# Nanobody variants against a Thalassobaculum cupin

Target, a cupin domain-containing protein from Thalassobaculum sp.: MTTTPERGQSIPDASHLYEVERRARHLERPGFRITELQLSPDQTVPWHSHTHVGDTFYVLDGRMRLFLQAPKESVELGPGESYAVAPGRPHLVTNAGDASLTFLVLQGVGQYDYVPLVSRA

Starting nanobody: QVQLVESGGGSVQAGGSLRLSCAASGSLWIYYAVGWFRQAPGKEREGVAALLTPDGKTYYANSVKGRFTVSLDNAKNTVYLQMNSLKPEDTALYYCAAAWIAGRRQLRESNYHYWGQGTQVTVSA

This is the structural model for those sequences.
Amino acid sequence: MTTTPERGQSIPDASHLYEVERRARHLERPGFRITELQLSPDQTVPWHSHTHVGDTFYVLDGRMRLFLQAPKESVELGPGESYAVAPGRPHLVTNAGDASLTFLVLQGVGQYDYVPLVSRA
Amino acid sequence: QVQLVESGGGSVQAGGSLRLSCAASGSLWIYYAVGWFRQAPGKEREGVAALLTPDGKTYYANSVKGRFTVSLDNAKNTVYLQMNSLKPEDTALYYCAAAWIAGRRQLRESNYHYWGQGTQVTVSA
């Protein structure tokens, strides 16, 4: 049913674009949401950006390797560590470890969207 | 959407070397992985080599390990496959491919979403 959006196409829901082990929405209010994601070592959140919201990643368990552009940067986070990504900044979320990565993403303030840097043909 | 165009194929004697190039129409770093696949006549297409763009980690089929090297030049938006010590069994149509998202196996064809047209490599005994 779902189609892969074209590069640069803003969409309101990205849950169909990548697989995760578990997803839970803890909070959603106008302009702000908290989502918990769990990624296997082989799963990623693909390169993307958000038009208005920033992402704050907070690792609960495992190790995250976050790759960013504008400027190019790589950050590794363990449990209890966080990193904030500004609106518009492209980023790629990967699992740096051999076990599941569990983290929160706090998104706000603003209207949520997902802007993929790549799309499936 | 990225377009991929392979070149550098040809005929070579066993033991020889060839370098394949895959020119991309745009930046390759935004894809998760780039790779090379091959299809011999009458056989299924199989993964040969792959490179993860974020960290440069590489994967090789056992049949080519130690002989083939995949590399990426982001400035030129080009993927290379250096093929050394070629054998007649390496004869195939070679494809460049890119994956926009992670998959479970880096050499699995179904994880790749963008494909070139292929370049023929023929290795004579």

The starting site lay mostly on target loops. CDR1 of the binder touched target Thr44, Trp47, Gln69, Leu117 and Val118, while CDR3 covered Tyr18, Thr44, Pro46 and the C-terminal tail. CDR2 rested on the strand residues Phe67 and Leu92.

All structures and binding effects here were computed, not measured. Each variant was built on, and compared with, the best design so far, called the incumbent. Replacements always refer to the binder, and numbering is sequential along each chain, not an antibody scheme.

## Variant 1

Ala102Gly + Tyr114Trp was predicted to stabilize the complex and became the incumbent. In CDR3, Ala102 had packed against target Thr44; glycine made a backbone hydrogen bond there instead, perhaps helped by its flexibility. Trp114 gave up tyrosine's hydrogen bond to the target Ser119 backbone and its contact with Ala121, but lay against Ser119 and Arg120. Either replacement could have supplied the gain.

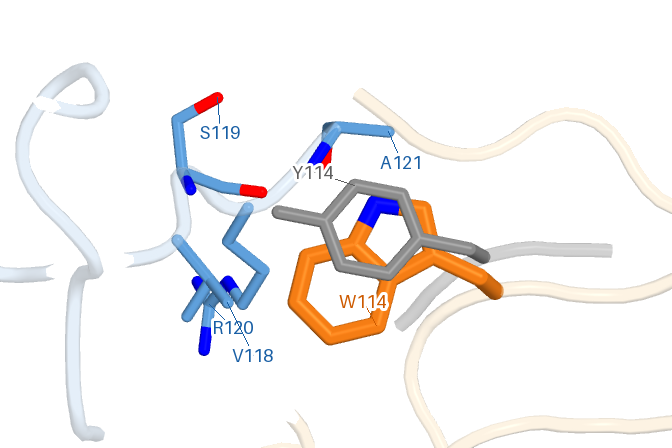
Tyr114Trp beside target Val118, Ser119, Arg120 and Ala121, with the old side chain gray, the new one orange and target residues blue. Here and below, any dashes link polar atoms that lie close in one sampled model; some don't hold up in repeat predictions, and the text doesn't count them.

## Variant 2

With Ile30Tyr + Tyr31Ala in CDR1, predicted affinity fell. Tyr30 kept isoleucine's contacts with target Arg7, Leu117 and Val118 and added Trp47. Ala31, however, lost Val118 and only grazed Trp47, and binder Trp29 came off Leu117. The lost hydrophobic packing may have outweighed the addition.

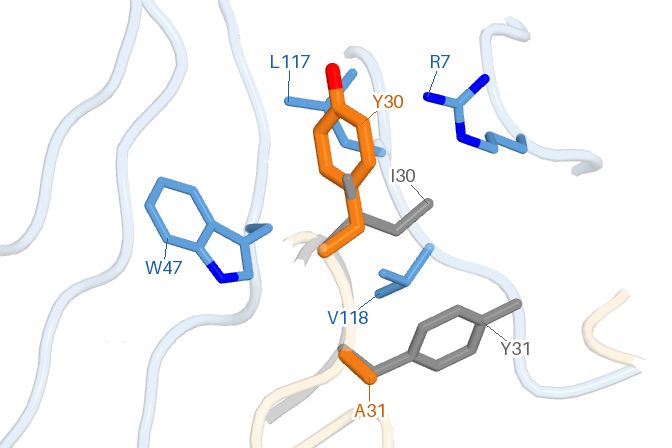
Ile30Tyr + Tyr31Ala with target Arg7, Trp47, Leu117 and Val118.

## Variant 3

Gly102Arg + Gly103Pro underperformed in silico. Arg102 exchanged the backbone hydrogen bond to target Thr44 for packing on Asp42 and Thr44 and a hydrogen bond to the Pro41 backbone. Pro103 made no lasting contact. Binder Arg104 moved its salt bridge from target Asp98 to Asp42, and binder Ile101 left Tyr18, suggesting that removing both glycines reshaped CDR3.

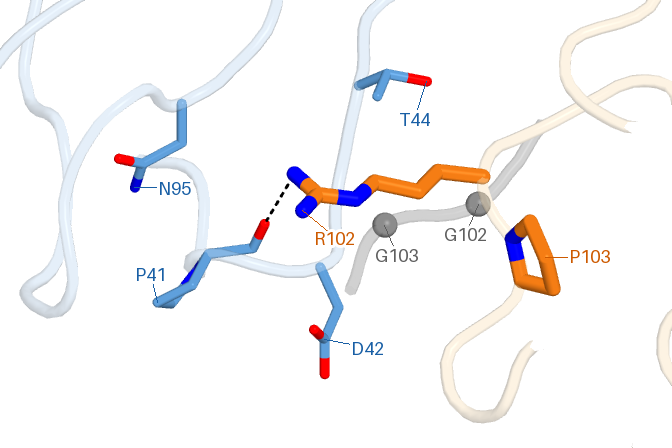
Gly102Arg + Gly103Pro with target Pro41, Asp42 and Thr44.

## Variant 4

Pro54Leu + Gly102Arg + Arg105Ser was a far poorer predicted binder, with no reliable placement on the target. The replacements removed the proline seated on target Phe67 and Leu92, the glycine bonded to Thr44 and an arginine paired with Asp42. Arg102 had still docked in variant 3, so it was probably not the sole cause.

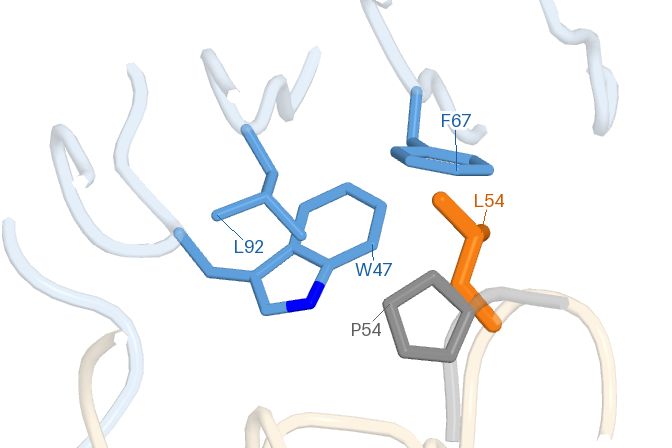
Pro54Leu, overlaid on the earlier design's pose, with target Trp47, Phe67 and Leu92.

## Variant 5

Gly102Ala + Gly103Val + Arg104Ser was predicted to destabilize the complex severely, and its binding mode was uncertain. Arg104 had formed a salt bridge with target Asp98 and hydrogen bonds with Asp42, Ala96 and Gly97. Serine lacks that reach and charge, and branched Val103 may have restricted the loop. Ala102 had been tolerated in the starting design.

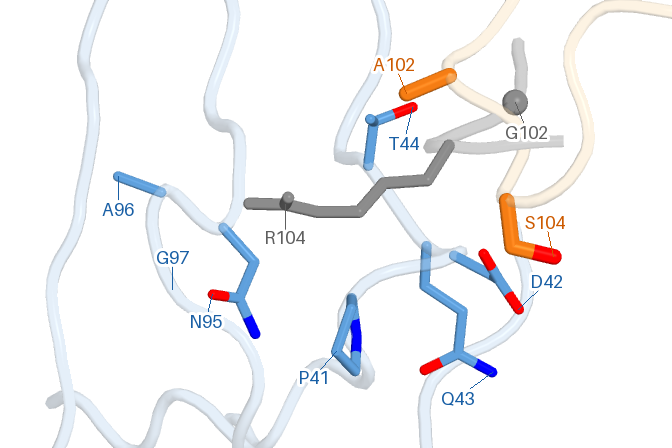
Arg104Ser and Gly102Ala, overlaid on the earlier design's pose, with target Asp42, Thr44, Ala96 and Gly97.

## Variant 6

For Tyr32Lys + Ile101Met, predicted affinity fell sharply and no dependable pose emerged. Tyr32 had packed against target Thr44, and Ile101 against Tyr18 and Pro46. Flexible chains, one of them charged, may have fitted these surfaces less well than a ring and a branched side chain.

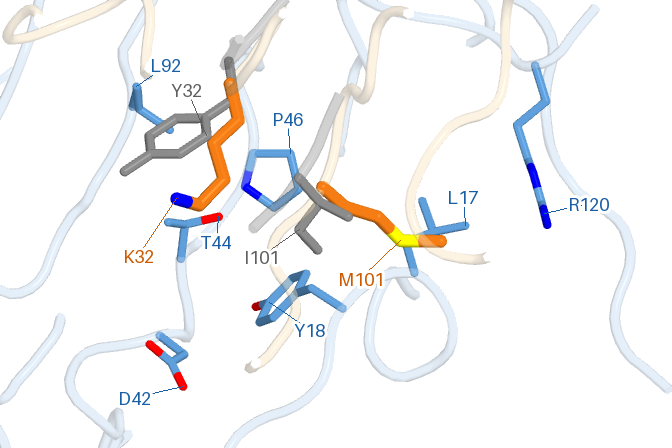
Ile101Met + Tyr32Lys with target Tyr18, Thr44, Pro46 and Leu92.

## Variant 7

Trp100Ile + Ile101Thr outperformed the incumbent in silico by a wide margin and succeeded it. Ile100 retained tryptophan's packing on target Pro46 and Val118, released Thr4 and Leu17, and reached Arg120. Thr101 traded packing on Tyr18 and Pro46 for a hydrogen bond to target Thr44, and binder His113 gained one to Arg120. The smaller pair may have let CDR3 settle more closely, though their contributions were not separated.

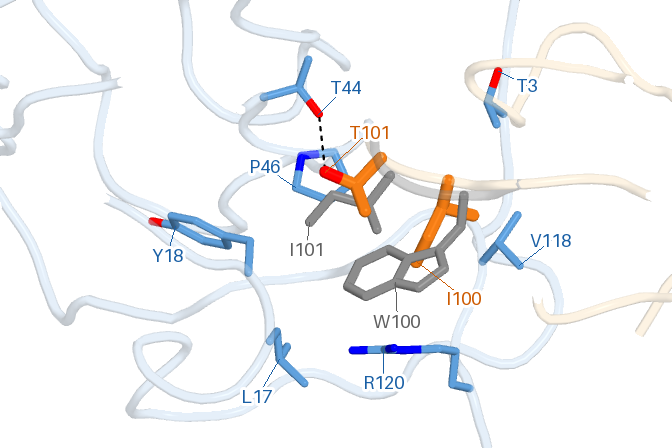
Trp100Ile + Ile101Thr with target Leu17, Tyr18, Thr44, Pro46, Val118 and Arg120.

## Variant 8

Tyr31Phe + Gly103His was a poorer predicted binder. Phe31 touched target Val118 as tyrosine had, and His103 added a backbone-to-backbone hydrogen bond with Asp42. Binder Thr101 gained contact with Pro46, but Ile100 lost Val118 and Arg120, and binder Asp55 lost Phe67. The new bond apparently did not repay that packing.

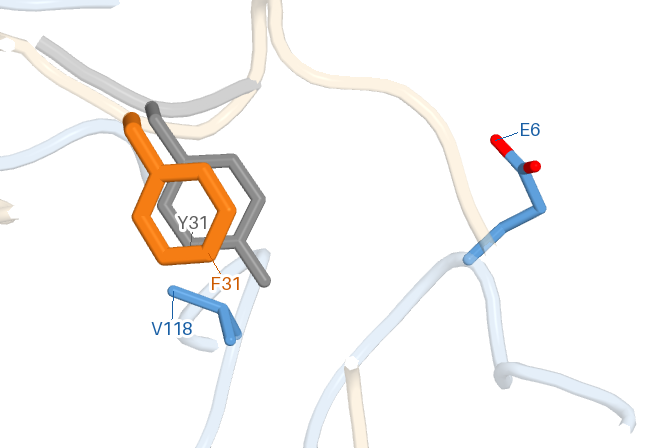
Tyr31Phe with target Glu6 and Val118.

## Variant 9

Predicted affinity rose with Tyr31Leu + Glu109Pro + His113Asp, and all three were carried forward. Leu31 left target Val118 and made a backbone hydrogen bond to Trp47. Asp113 turned histidine's hydrogen bond with target Arg120 into a salt bridge, a plausible source of the gain. Binder Thr101 also bonded to Arg120 and packed on Pro46, while Arg104 swapped a hydrogen bond with Asp42 for one with Gly97. Position 109 had no persistent contact before or after.

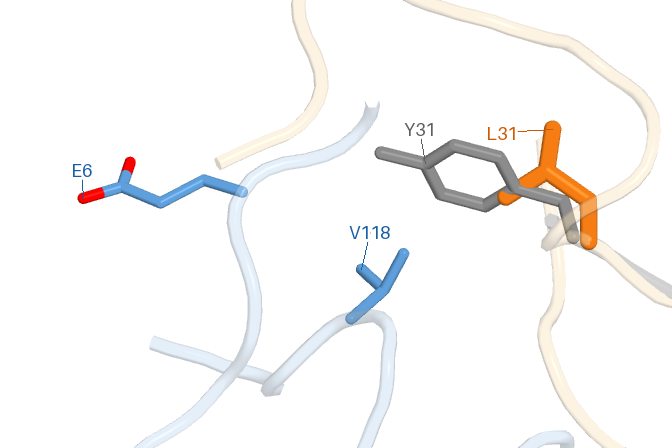
Tyr31Leu with target Glu6 and Val118.

## Variant 10

Gly26Glu + Arg108Pro left predicted affinity essentially unchanged, so the incumbent stayed. Neither original residue had held a stable contact, nor did Pro108. Glu26, in CDR1, formed a salt bridge with target Arg7, and binder Arg104 added a hydrogen bond to the Ala96 backbone. An ion pair at the rim may barely offset the cost of shedding water.

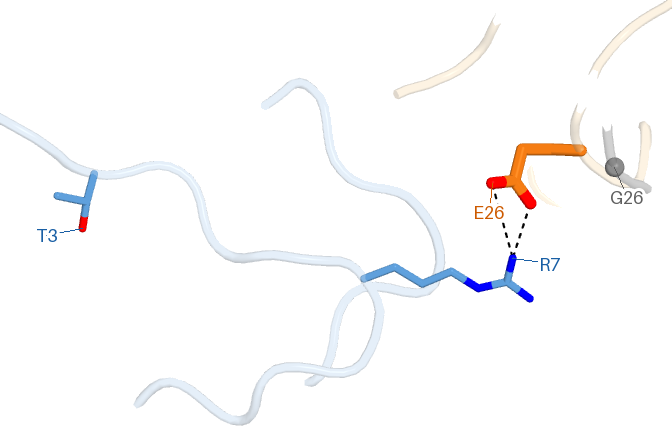
Gly26Glu with target Thr3 and Arg7.

## Variant 11

Pro54Val + Asp55Glu + Gly103Leu underperformed heavily in silico. In CDR2, Val54 kept target Phe67 but exchanged Leu92 for Trp47, and Glu55 touched Phe67 as aspartate had. Leu103 merely brushed Asp42. The binder's Leu31 and Thr101 lost their hydrogen bonds to Trp47 and Arg120, and its Ile100 left Pro46, suggesting a shift across the interface.

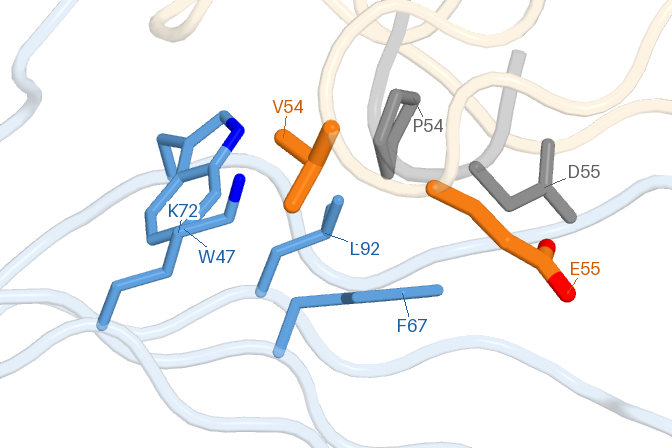
Pro54Val + Asp55Glu with target Trp47, Phe67 and Leu92.

## Variant 12

Tyr32Trp + Pro54Ile + Gly102Leu was predicted to destabilize the complex greatly, and could not be placed with confidence. Tyr32 and Gly102 had both met target Thr44, and Pro54 had covered Phe67 and Leu92. All three side chains grew, so crowding was a possible cause, but no trustworthy contacts were available to confirm it.

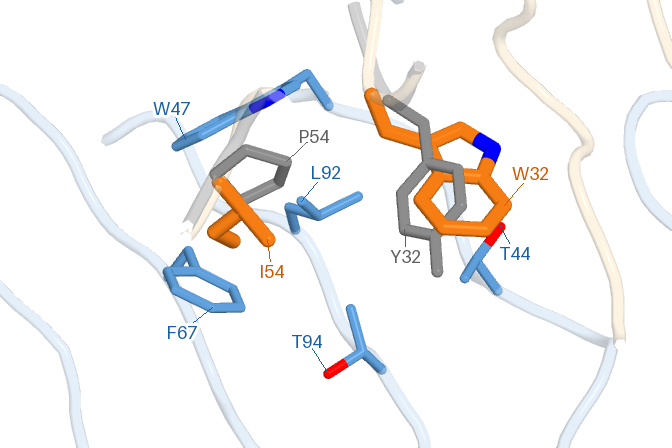
Pro54Ile and Tyr32Trp, overlaid on the earlier design's pose, with target Thr44, Trp47, Phe67 and Leu92.

## Variant 13

With Leu31Phe + Pro54Ala, predicted affinity fell. Phe31 packed on target Val118 but lacked the backbone hydrogen bond to Trp47. Ala54 reached only Phe67, leaving Leu92 to binder Tyr32. Binder Thr101 turned from Pro46 and Arg120 to Thr44, and Gly103 bonded to the Asp42 backbone. Since both smaller and larger residues at 54 had lost ground, proline's rigid shape may have mattered.

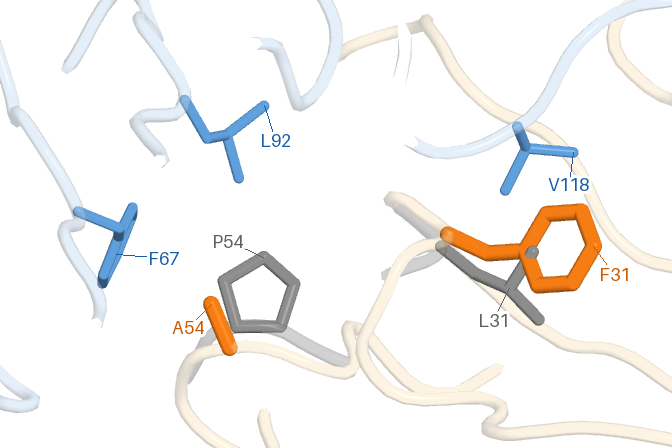
Pro54Ala + Leu31Phe with target Phe67, Leu92 and Val118.

## Variant 14

Arg104Ser + Asp113Gln was a much poorer predicted binder. Ser104 made a backbone hydrogen bond to target Asp42 but lost the Asp98 salt bridge and the bond to Gly97. Neutral Gln113 still lay against target Arg120 without an ion pair, and binder Thr101 lost its bond to that arginine. Charge pairing probably mattered at one or both positions.

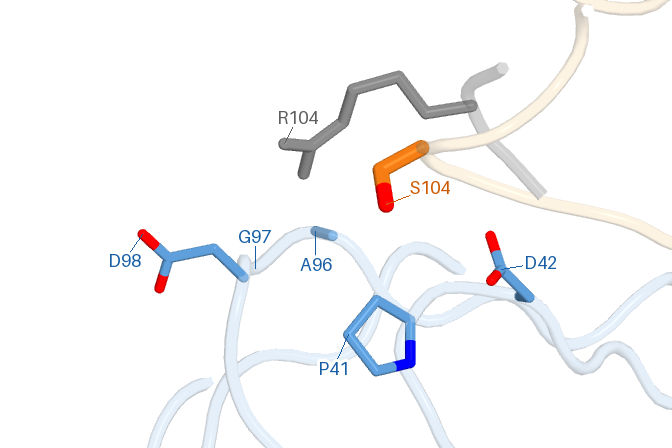
Arg104Ser with target Asp42, Gly97 and Asp98.

## Variant 15

Trp29Met + Leu31Tyr underperformed in silico. Trp29 had spanned target Pro5, Trp47, Gln69 and Leu117, with a backbone hydrogen bond to Trp47; methionine only skimmed Trp47 and Gln69. Tyr31 kept its own backbone bond to Trp47 and added Val118, which pointed to the missing indole as the likelier cost. Binder Thr101 and Arg104 also lost their bonds to Arg120 and Gly97.

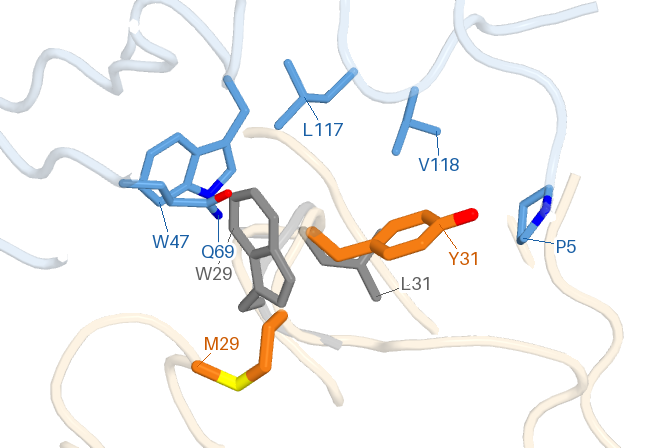
Trp29Met + Leu31Tyr with target Pro5, Trp47, Gln69, Leu117 and Val118.

## Variant 16

Asp55Glu + Arg104Tyr lowered predicted affinity steeply. Glu55 stayed on target Phe67, but uncharged Tyr104 lost Gly97 and Asp98 and hardly met Pro41 and Asp42. Binder Thr101 switched from Arg120 to Thr44, Leu31 lost its bond to Trp47, and Pro54 left Leu92. Losing arginine was the more evident cause, although Glu55 had also appeared in the much weaker prediction for variant 11.

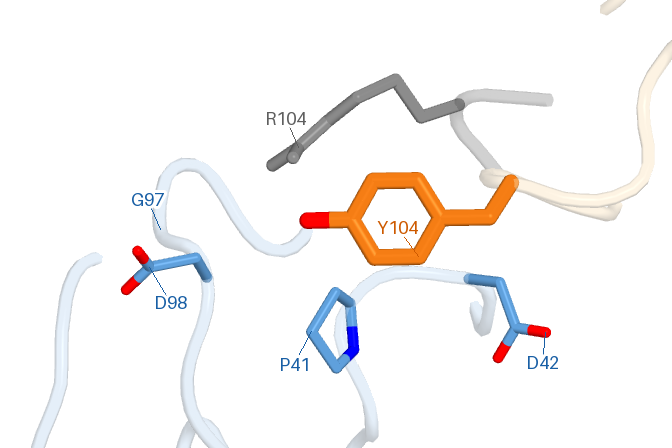
Arg104Tyr, with the old binder overlaid on the new pose, beside target Pro41, Asp42, Gly97 and Asp98.

## The best design and what the target wants

Variant 9 was the best overall, a far better predicted binder than the start, with a confidently modelled interface. It carried Tyr31Leu + Trp100Ile + Ile101Thr + Ala102Gly + Glu109Pro + His113Asp + Tyr114Trp.

Final sequence: QVQLVESGGGSVQAGGSLRLSCAASGSLWILYAVGWFRQAPGKEREGVAALLTPDGKTYYANSVKGRFTVSLDNAKNTVYLQMNSLKPEDTALYYCAAAITGGRRQLRPSNYDWWGQGTQVTVSA

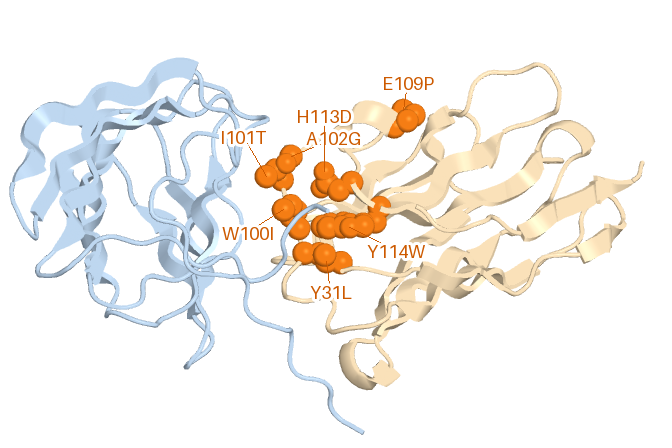
The final complex, with the target pale blue, the binder pale orange and side chains that differ from the start as orange spheres.

Because replacements always came in groups, preferences at single positions remain inferences. In CDR1, the predictions favored a broad aromatic at 29 against target Trp47, Gln69 and Leu117, an aliphatic residue at 30 on Leu117 and Val118, leucine at 31 and tyrosine at 32 on Thr44. In CDR2, they favored compact, rigid Pro54 on target Phe67 and Leu92, with Asp55 beside it.

In CDR3, they favored modest side chains near target Thr44 and Pro46: hydrophobic Ile100, hydrogen-bonding Thr101 and glycines at 102 and 103. Complementary charges completed the interface, with binder Arg104 facing target Asp98 and binder Asp113 facing target Arg120, while Trp114 covered the target's tail.

The predictions argued against adding bulk or rigidity at 102 and 103, replacing Pro54, shrinking Trp29 or neutralizing the paired charges. An extra salt bridge to target Arg7 brought no evident benefit.